The target is a glutaredoxin family protein from Chloroflexota, possibly a single domain of it.

Target sequence: MMQVTLYSKPGCMLCDELKAILTELQAELDELELTINERNIEADAEDFARYRYLIPVLDLEEGGLLYPPHTWATVRNALIAAHRQAS

Its site combines hydrophobic residues (M13, L14, L54), an exposed tyrosine (Y53), a proline-rich loop (Y67 to T71) and charged side chains (K9, D16, E17, R52). The binder is a 79-residue minibinder with an N-terminal loop and three helices.

Starting sequence: NNLFGMPYSKKELRQILKESYKSYSLDIVEKKRSDAQKDYDEIKEDIDNGEGNEAAEGLLLIYKIALEVYDEAIEELSQ

This is the structural model for those sequences.
């Protein structure tokens, strides 16, 4: 089981794209048992200050932070690498 | 710290947005343009007030391209 956090906000078009990529990869890589925790940076002043110009940011826990640009390939490779590192 | 250069090429961003709006109604595209314009204006104000950084400037360019694409989509869908 693998948990990731998506830092986003409402109306963020690039965040919508990353969420779509993650949902597709969650289905494709079901062996990861990927859980996607979405976190709205507008709900937390520290998150907003830190990430307002960086979203979408994907927190892979032990795999670190993944910043834009996000493509299907870069996200897939990062998830696989993070899973391997956590094993 | 900010890791931004240009997070997407202009061609990549335009392609992603154009594929997305093919399935959208006019009112959805207008909503997305409105949200993008709001974010553009907020980031621009931060930069003009000396509060922006390299990441803010990169993100502003992304929103500028997005607004151009949404204007094109609105024109197409309004015909």
């Amino acid at each position: 089981m693998m948990q990731v956090t998506l830092y986003s906000k409402p109306g963020c078009m690039l965040c919508d794209e990353l969420k779509a990529i993650l949902t597709e990869l969650q289905a494709e890589l079901d062996e990861l048992e990927l859980t996607i925790n979405e976190r709205n940076i507008e709900a937390d002043a520290e998150d907003f200050a830190r990430y307002r110009y960086l979203i979408p940011v994907l927190d892979l826990e032990e795999g670190g932070l993944l910043y834009p640009p996000h493509t299907w390939a870069t996200v897939r490779n990062a998830l696989i690498a993070a899973h391997r590192q956590a094993s | 710290n900010n890791l931004f250069g240009m997070p997407y090429s202009k061609k990549e961003l335009r392609q992603i947005l154009k594929e997305s709006y093919k399935s959208y109604s006019l009112d959805i595209v207008e909503k997305k343009r409105s949200d993008a314009q709001k974010d553009y204006d907020e980031i621009k104000e931060d930069i003009d007030n000396g509060e922006g950084n390299e990441a803010a400037e990169g993100l502003l360019l992304i929103y500028k391209i997005a607004l151009e694409v949404y204007d094109e989509a609105i024109e197409e869908l309004s015909q």

All structures and effects on binding are computed, not measured. Each trial is compared with the reference, the best design so far. Residues below belong to the binder unless marked as the target's.

## Trial 1

With A56Q and A66G in helix 3, the design is expected to be a weaker binder. A56 lies against target Y53 and A66 grazes target M13, but the variant cannot be placed reliably. Glutamine may crowd the tyrosine, or glycine may loosen the helix.

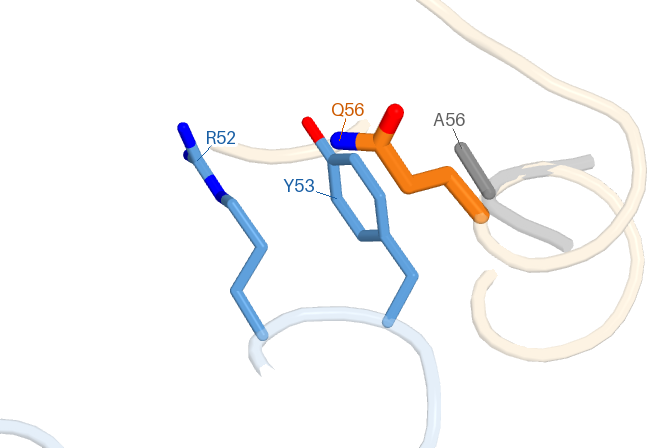
A56Q overlaid on the reference pose near target R52 and Y53, with the old side chain gray, the new one orange and target residues blue. Here and below, any dashes link polar atoms that lie close in one sampled model; the description keeps to bonds found in a majority of the models.

## Trial 2

L3W and P7L, in the N-terminal loop, leave predicted binding about the same. W3 reaches target L54, where L3 had no consistent contact, and L7 rests on target P69 as the proline did. The added hydrophobic contact brings no net gain, and neither replacement is kept.

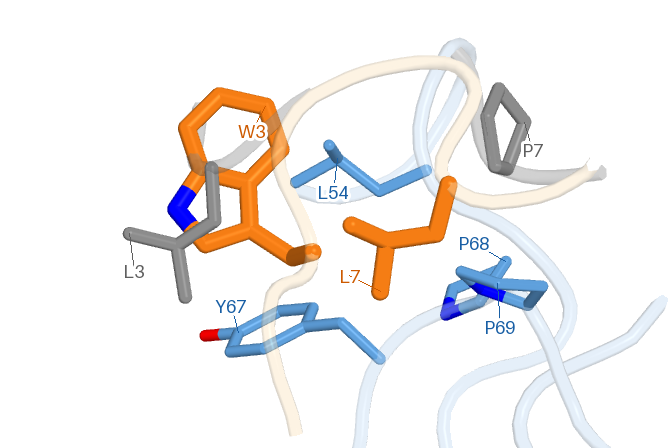
L3W and P7L beside target L54, Y67, P68 and P69.

## Trial 3

Combining P7M (N-terminal loop), D35Y (helix 2) and A56Y (helix 3) gives a poorer predicted binder. The original residues meet target P69, G11 (faintly) and Y53, respectively; the variant has no dependable binding geometry. Bulk at 56 is a suspect again, though not isolated.

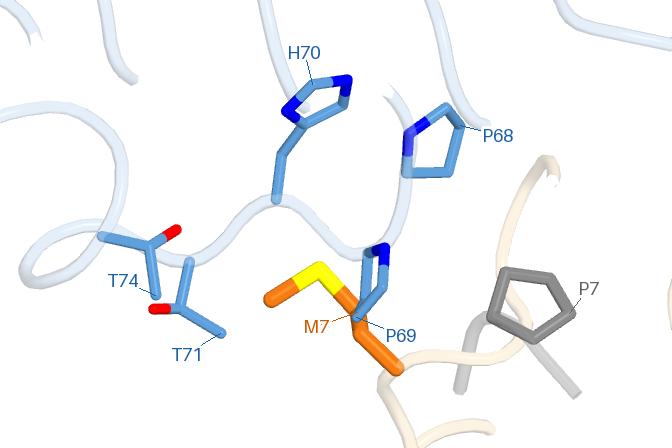
P7M overlaid on the reference pose near target P68 to T71.

## Trial 4

L59Q and I62L in helix 3 make a better predicted binder, which becomes the reference. Q59 keeps leucine's contact with target Y53 and adds a hydrogen bond to the backbone of target I55, plausibly anchoring the helix. L62 covers target L14 as isoleucine did.

Elsewhere, D35 and A36 settle against target M13, bringing D35 near the like charge of target D16. S20 loses its hydrogen bond to target E17, D39 its salt bridge to target K9, and I43 its contact with target Y53.

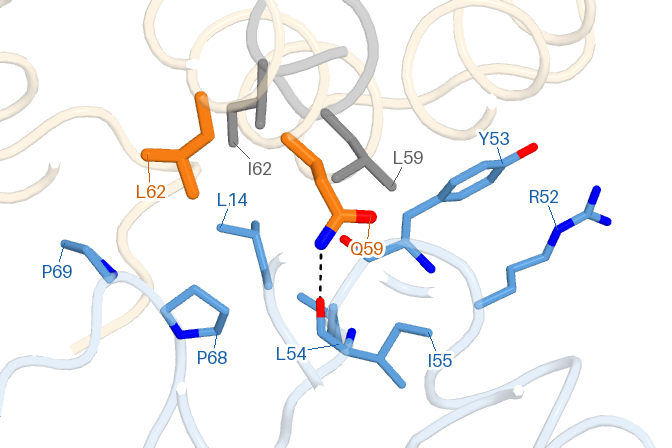
L59Q and I62L with target L14, Y53 and I55.

## Trial 5

A56I and Y63A, both in helix 3, yield a much poorer predicted binder. The reference has A56 against target Y53 and Y63 across target M13 and L14; the variant's placement is uncertain. Isoleucine may be too large, and alanine probably leaves hydrophobic surface uncovered.

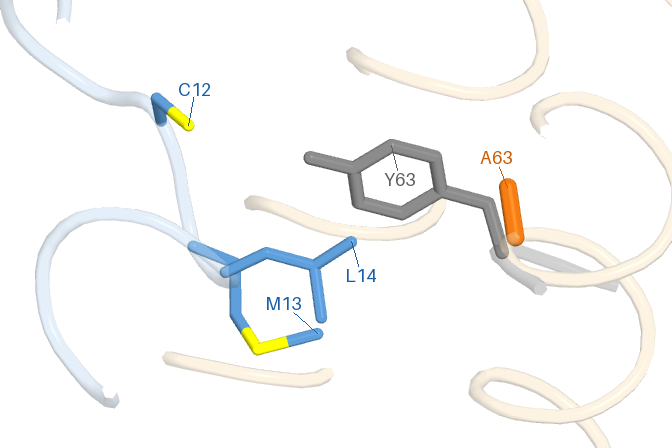
Y63A overlaid on the reference pose beside target C12, M13 and L14.

## Trial 6

The design with F4P (N-terminal loop) and D39S (helix 2) is expected to be a stronger binder and is the new reference. Position 4 gives up its contact with target L54. Position 39 trades a hydrogen bond to the target M13 backbone for a light touch on target G11 and C12, and A36 leaves target M13. Q59 gains a hydrogen bond to the target Y53 backbone, which may help, but the contacts do not clearly explain the improvement.

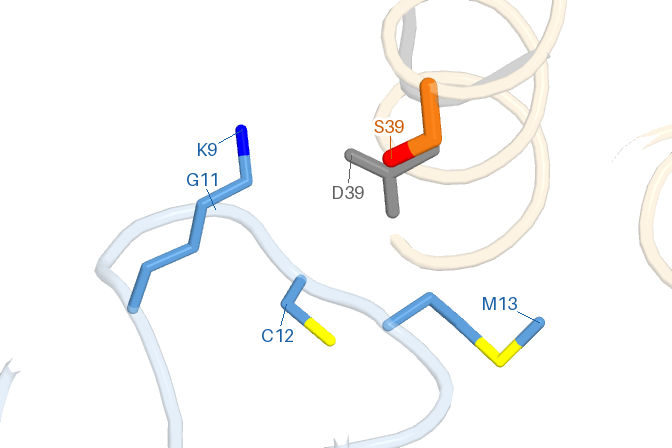
D39S near target K9, G11, C12 and M13.

## Trial 7

After N53Q (the loop before helix 3) and L62Q (helix 3), the design is expected to be a much weaker binder. Position 53 loses its faint contact with target Y53. Q62 lies on target M13 and L14, probably a poor setting for a polar amide.

The binder shifts: P7 meets target P69, and Y8 meets target L14 and the H70 backbone. L13, I16 and Y24 lose their holds on target P69, T71 and E17, respectively.

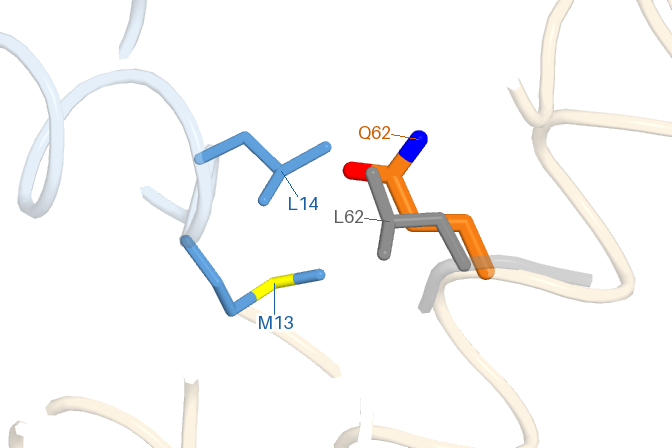
L62Q by target M13 and L14, with the old binder overlaid on the new pose.

## Trial 8

A55I and Y63F in helix 3 produce a far poorer predicted binder. A55 sits against target Y53 and Y63 against target M13 and L14, but no reliable arrangement emerges for the variant. Phenylalanine preserves the ring, so either the hydroxyl matters or isoleucine does not fit at 55.

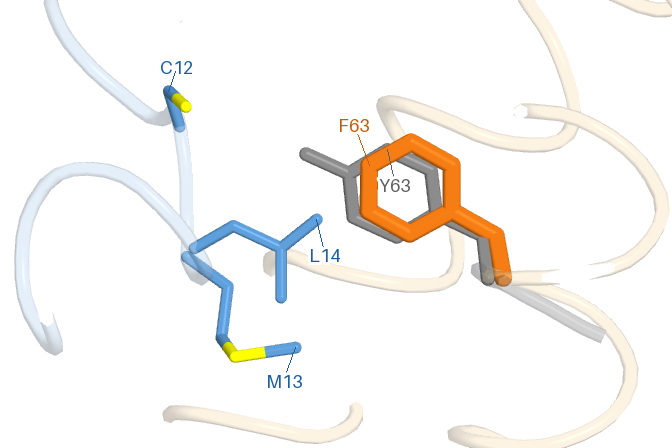
Y63F overlaid on the reference pose next to target M13 and L14.

## Trial 9

The variant carrying M6A (N-terminal loop) and A55G (helix 3) is expected to be a far weaker binder. Both replacements trim side chains that touch the target, at P69 and Y53 respectively, and the modelled complex becomes uncertain. Lost hydrophobic surface or a more flexible helix could be responsible.

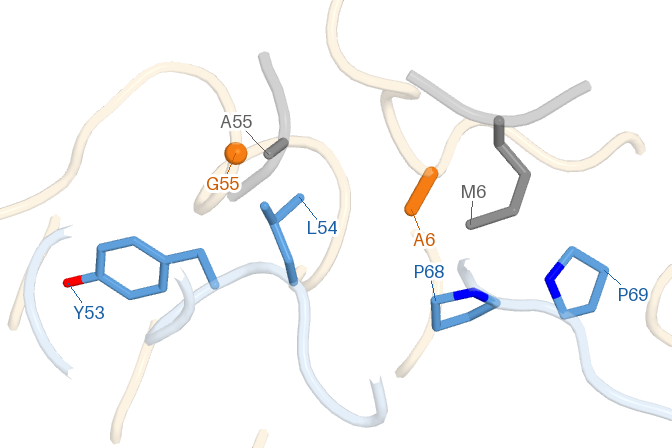
A55G and M6A with target Y53 and P69.

## Trial 10

E51D, in the loop before helix 3, together with A56Q gives a much poorer predicted binder. E51 only brushes target Y53, whereas A56 rests against it; the variant finds no convincing position. Every enlargement of A56 so far has come in a losing design, suggesting little room there, though none was tested alone.

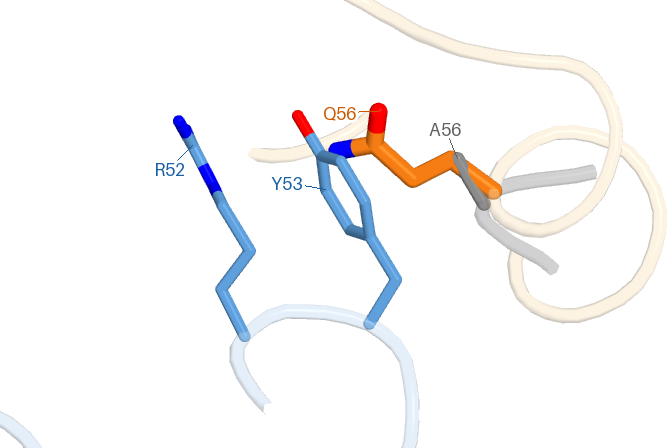
A56Q overlaid on the reference pose beside target R52 and Y53.

## Trial 11

With N53D in that loop and Q59L in helix 3, a much weaker binder is expected. The variant cannot be positioned with confidence. Leucine cannot make Q59's hydrogen bonds to the backbone of target Y53 and I55, a reading consistent with trial 4. The new charge at 53, where asparagine skims target Y53, may also contribute.

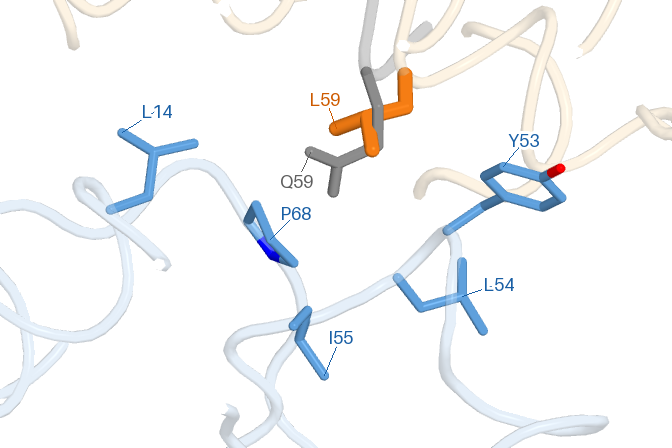
Q59L with target Y53, L54 and I55.

## Trial 12

S20W (helix 1) and E51Y (the loop before helix 3) result in a far poorer predicted binder. Serine only grazed target E17, while tryptophan lies against target E17 and I21. Position 51 stays marginal to target Y53. A36 gains contact with target M13 and A55 with target L54, but Q59 loses its bond to the target Y53 backbone. The added bulk may disturb that anchor.

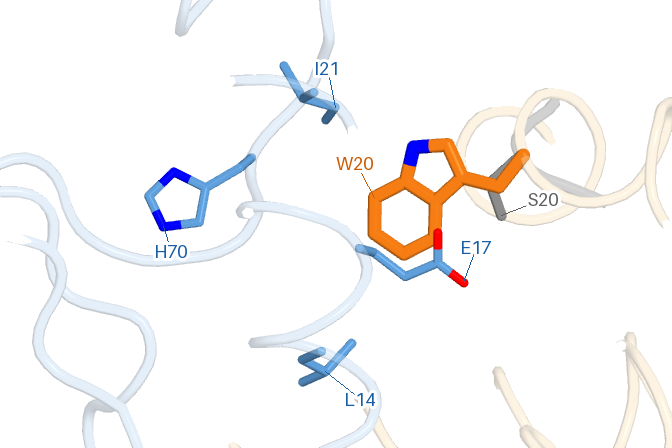
S20W near target E17 and I21.

## Trial 13

L17F (helix 1), D35S (helix 2) and Y70L (helix 3) give a far better predicted binder, and all are carried forward. F17 reaches target L14, which L17 did not consistently touch. D35 lay against target M13, near the negative charge of target D16; serine removes that likely repulsion and hydrogen-bonds to the backbone of target G11 and M13. L70 largely withdraws from target M13, which A36 now contacts. Y21 takes over from Y24 in bonding to target E17. The gain cannot be assigned to any one replacement.

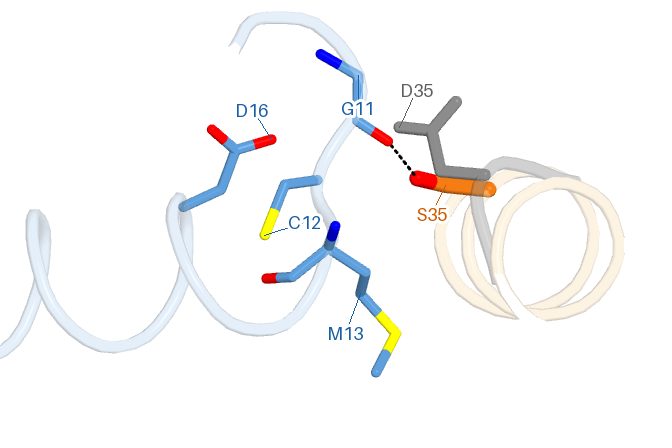
D35S with target G11, M13 and D16.

## Trial 14

L3M in the N-terminal loop, with A36V and E42V in helix 2, is expected to give a much weaker binder. L3 rests on target L54 and P68, whereas M3 only skims target L54 and Y67. V36 still touches target M13, now joined by S35. V42 cannot form glutamate's salt bridge with target K9. F17 also leaves target L14 and Y21 leaves target E17, so several losses probably add up.

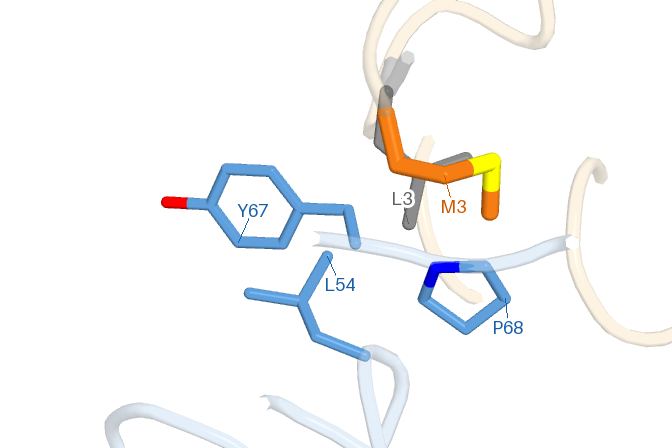
L3M beside target L54, Y67 and P68.

## Trial 15

Y21V (helix 1) and G58A (helix 3) make a better predicted binder, the new reference. Valine gives up tyrosine's hydrogen bond and contact with target E17, and position 58 stays off the target. The gains lie elsewhere: N1 and L3 form backbone-to-backbone hydrogen bonds with target Y67 and P68, and M6 meets target P69. The effect seems indirect, perhaps through alanine steadying helix 3.

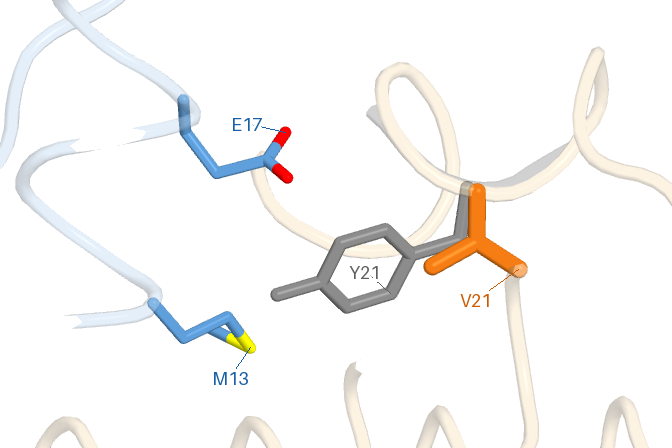
Y21V near target M13 and E17.

## Trial 16

L3W (N-terminal loop) with A66I (helix 3) is a much poorer predicted binder. W3 retains leucine's contacts with target L54, Y67 and P68, and still bonds to the target P68 backbone. I66 presses on target M13, which alanine only grazed. However, N1 loses its bond to target Y67, and N2 and M6 leave target P69. L3W was tolerated in trial 2, so either the loop now has less room or I66 is responsible.

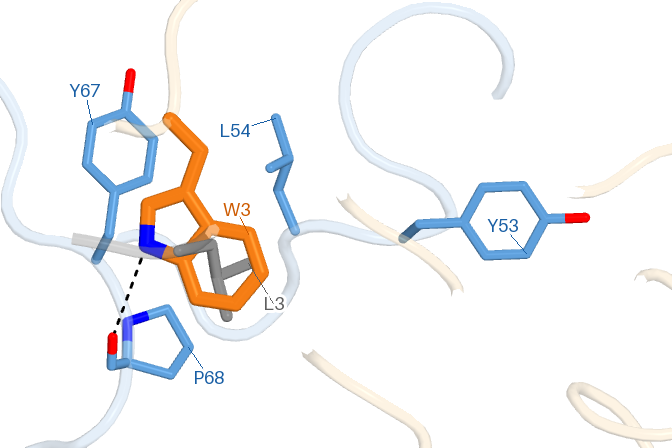
L3W by target L54, Y67 and P68, with the old binder overlaid on the new pose.

## What the predictions favor

The best design is that of trial 15, carrying F4P, L17F, Y21V, D35S, D39S, G58A, L59Q, I62L and Y70L. It is expected to be a much stronger binder than the starting design, and its interface is modelled with confidence.

Final sequence: NNLPGMPYSKKELRQIFKESVKSYSLDIVEKKRSSAQKSYDEIKEDIDNGEGNEAAEAQLLLYKIALEVLDEAIEELSQ

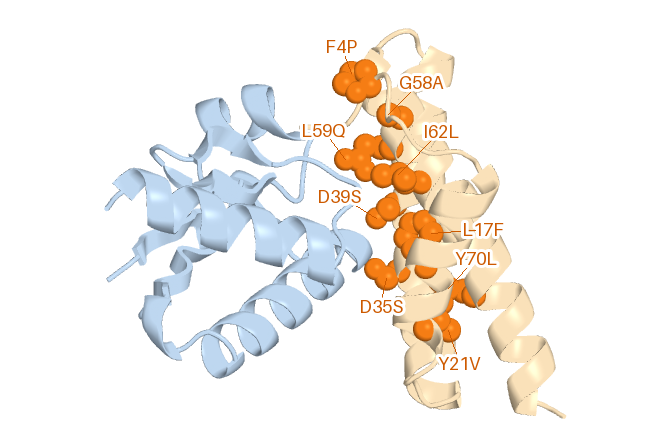
The final complex, with the target pale blue, the binder pale orange and side chains that differ from the start as orange spheres.

The predictions favor hydrophobic cover for target L14 (F17, L62, Y63) and small residues beside target Y53 (A55, A56) and M13 (A36). They favor neutral polar side chains that reach the target's backbone: Q59 at target Y53 and I55, and S35 at target G11 and M13. The N-terminal loop follows the target's proline-rich loop through backbone bonds from N1 and L3, while M6, Y8, L13 and I16 surround target P69. Complementary charges complete the interface, pairing K32, E42 and D46 with target E17, K9 and R52, respectively.

Since every trial combines replacements, the warnings are inferences. The predictions argue against bulk at 20, 55 or 56, a polar residue at 62, an acid near target D16, and giving up Q59, Y63 or E42. Added contact is no predicted advantage in itself when existing anchors are lost with it.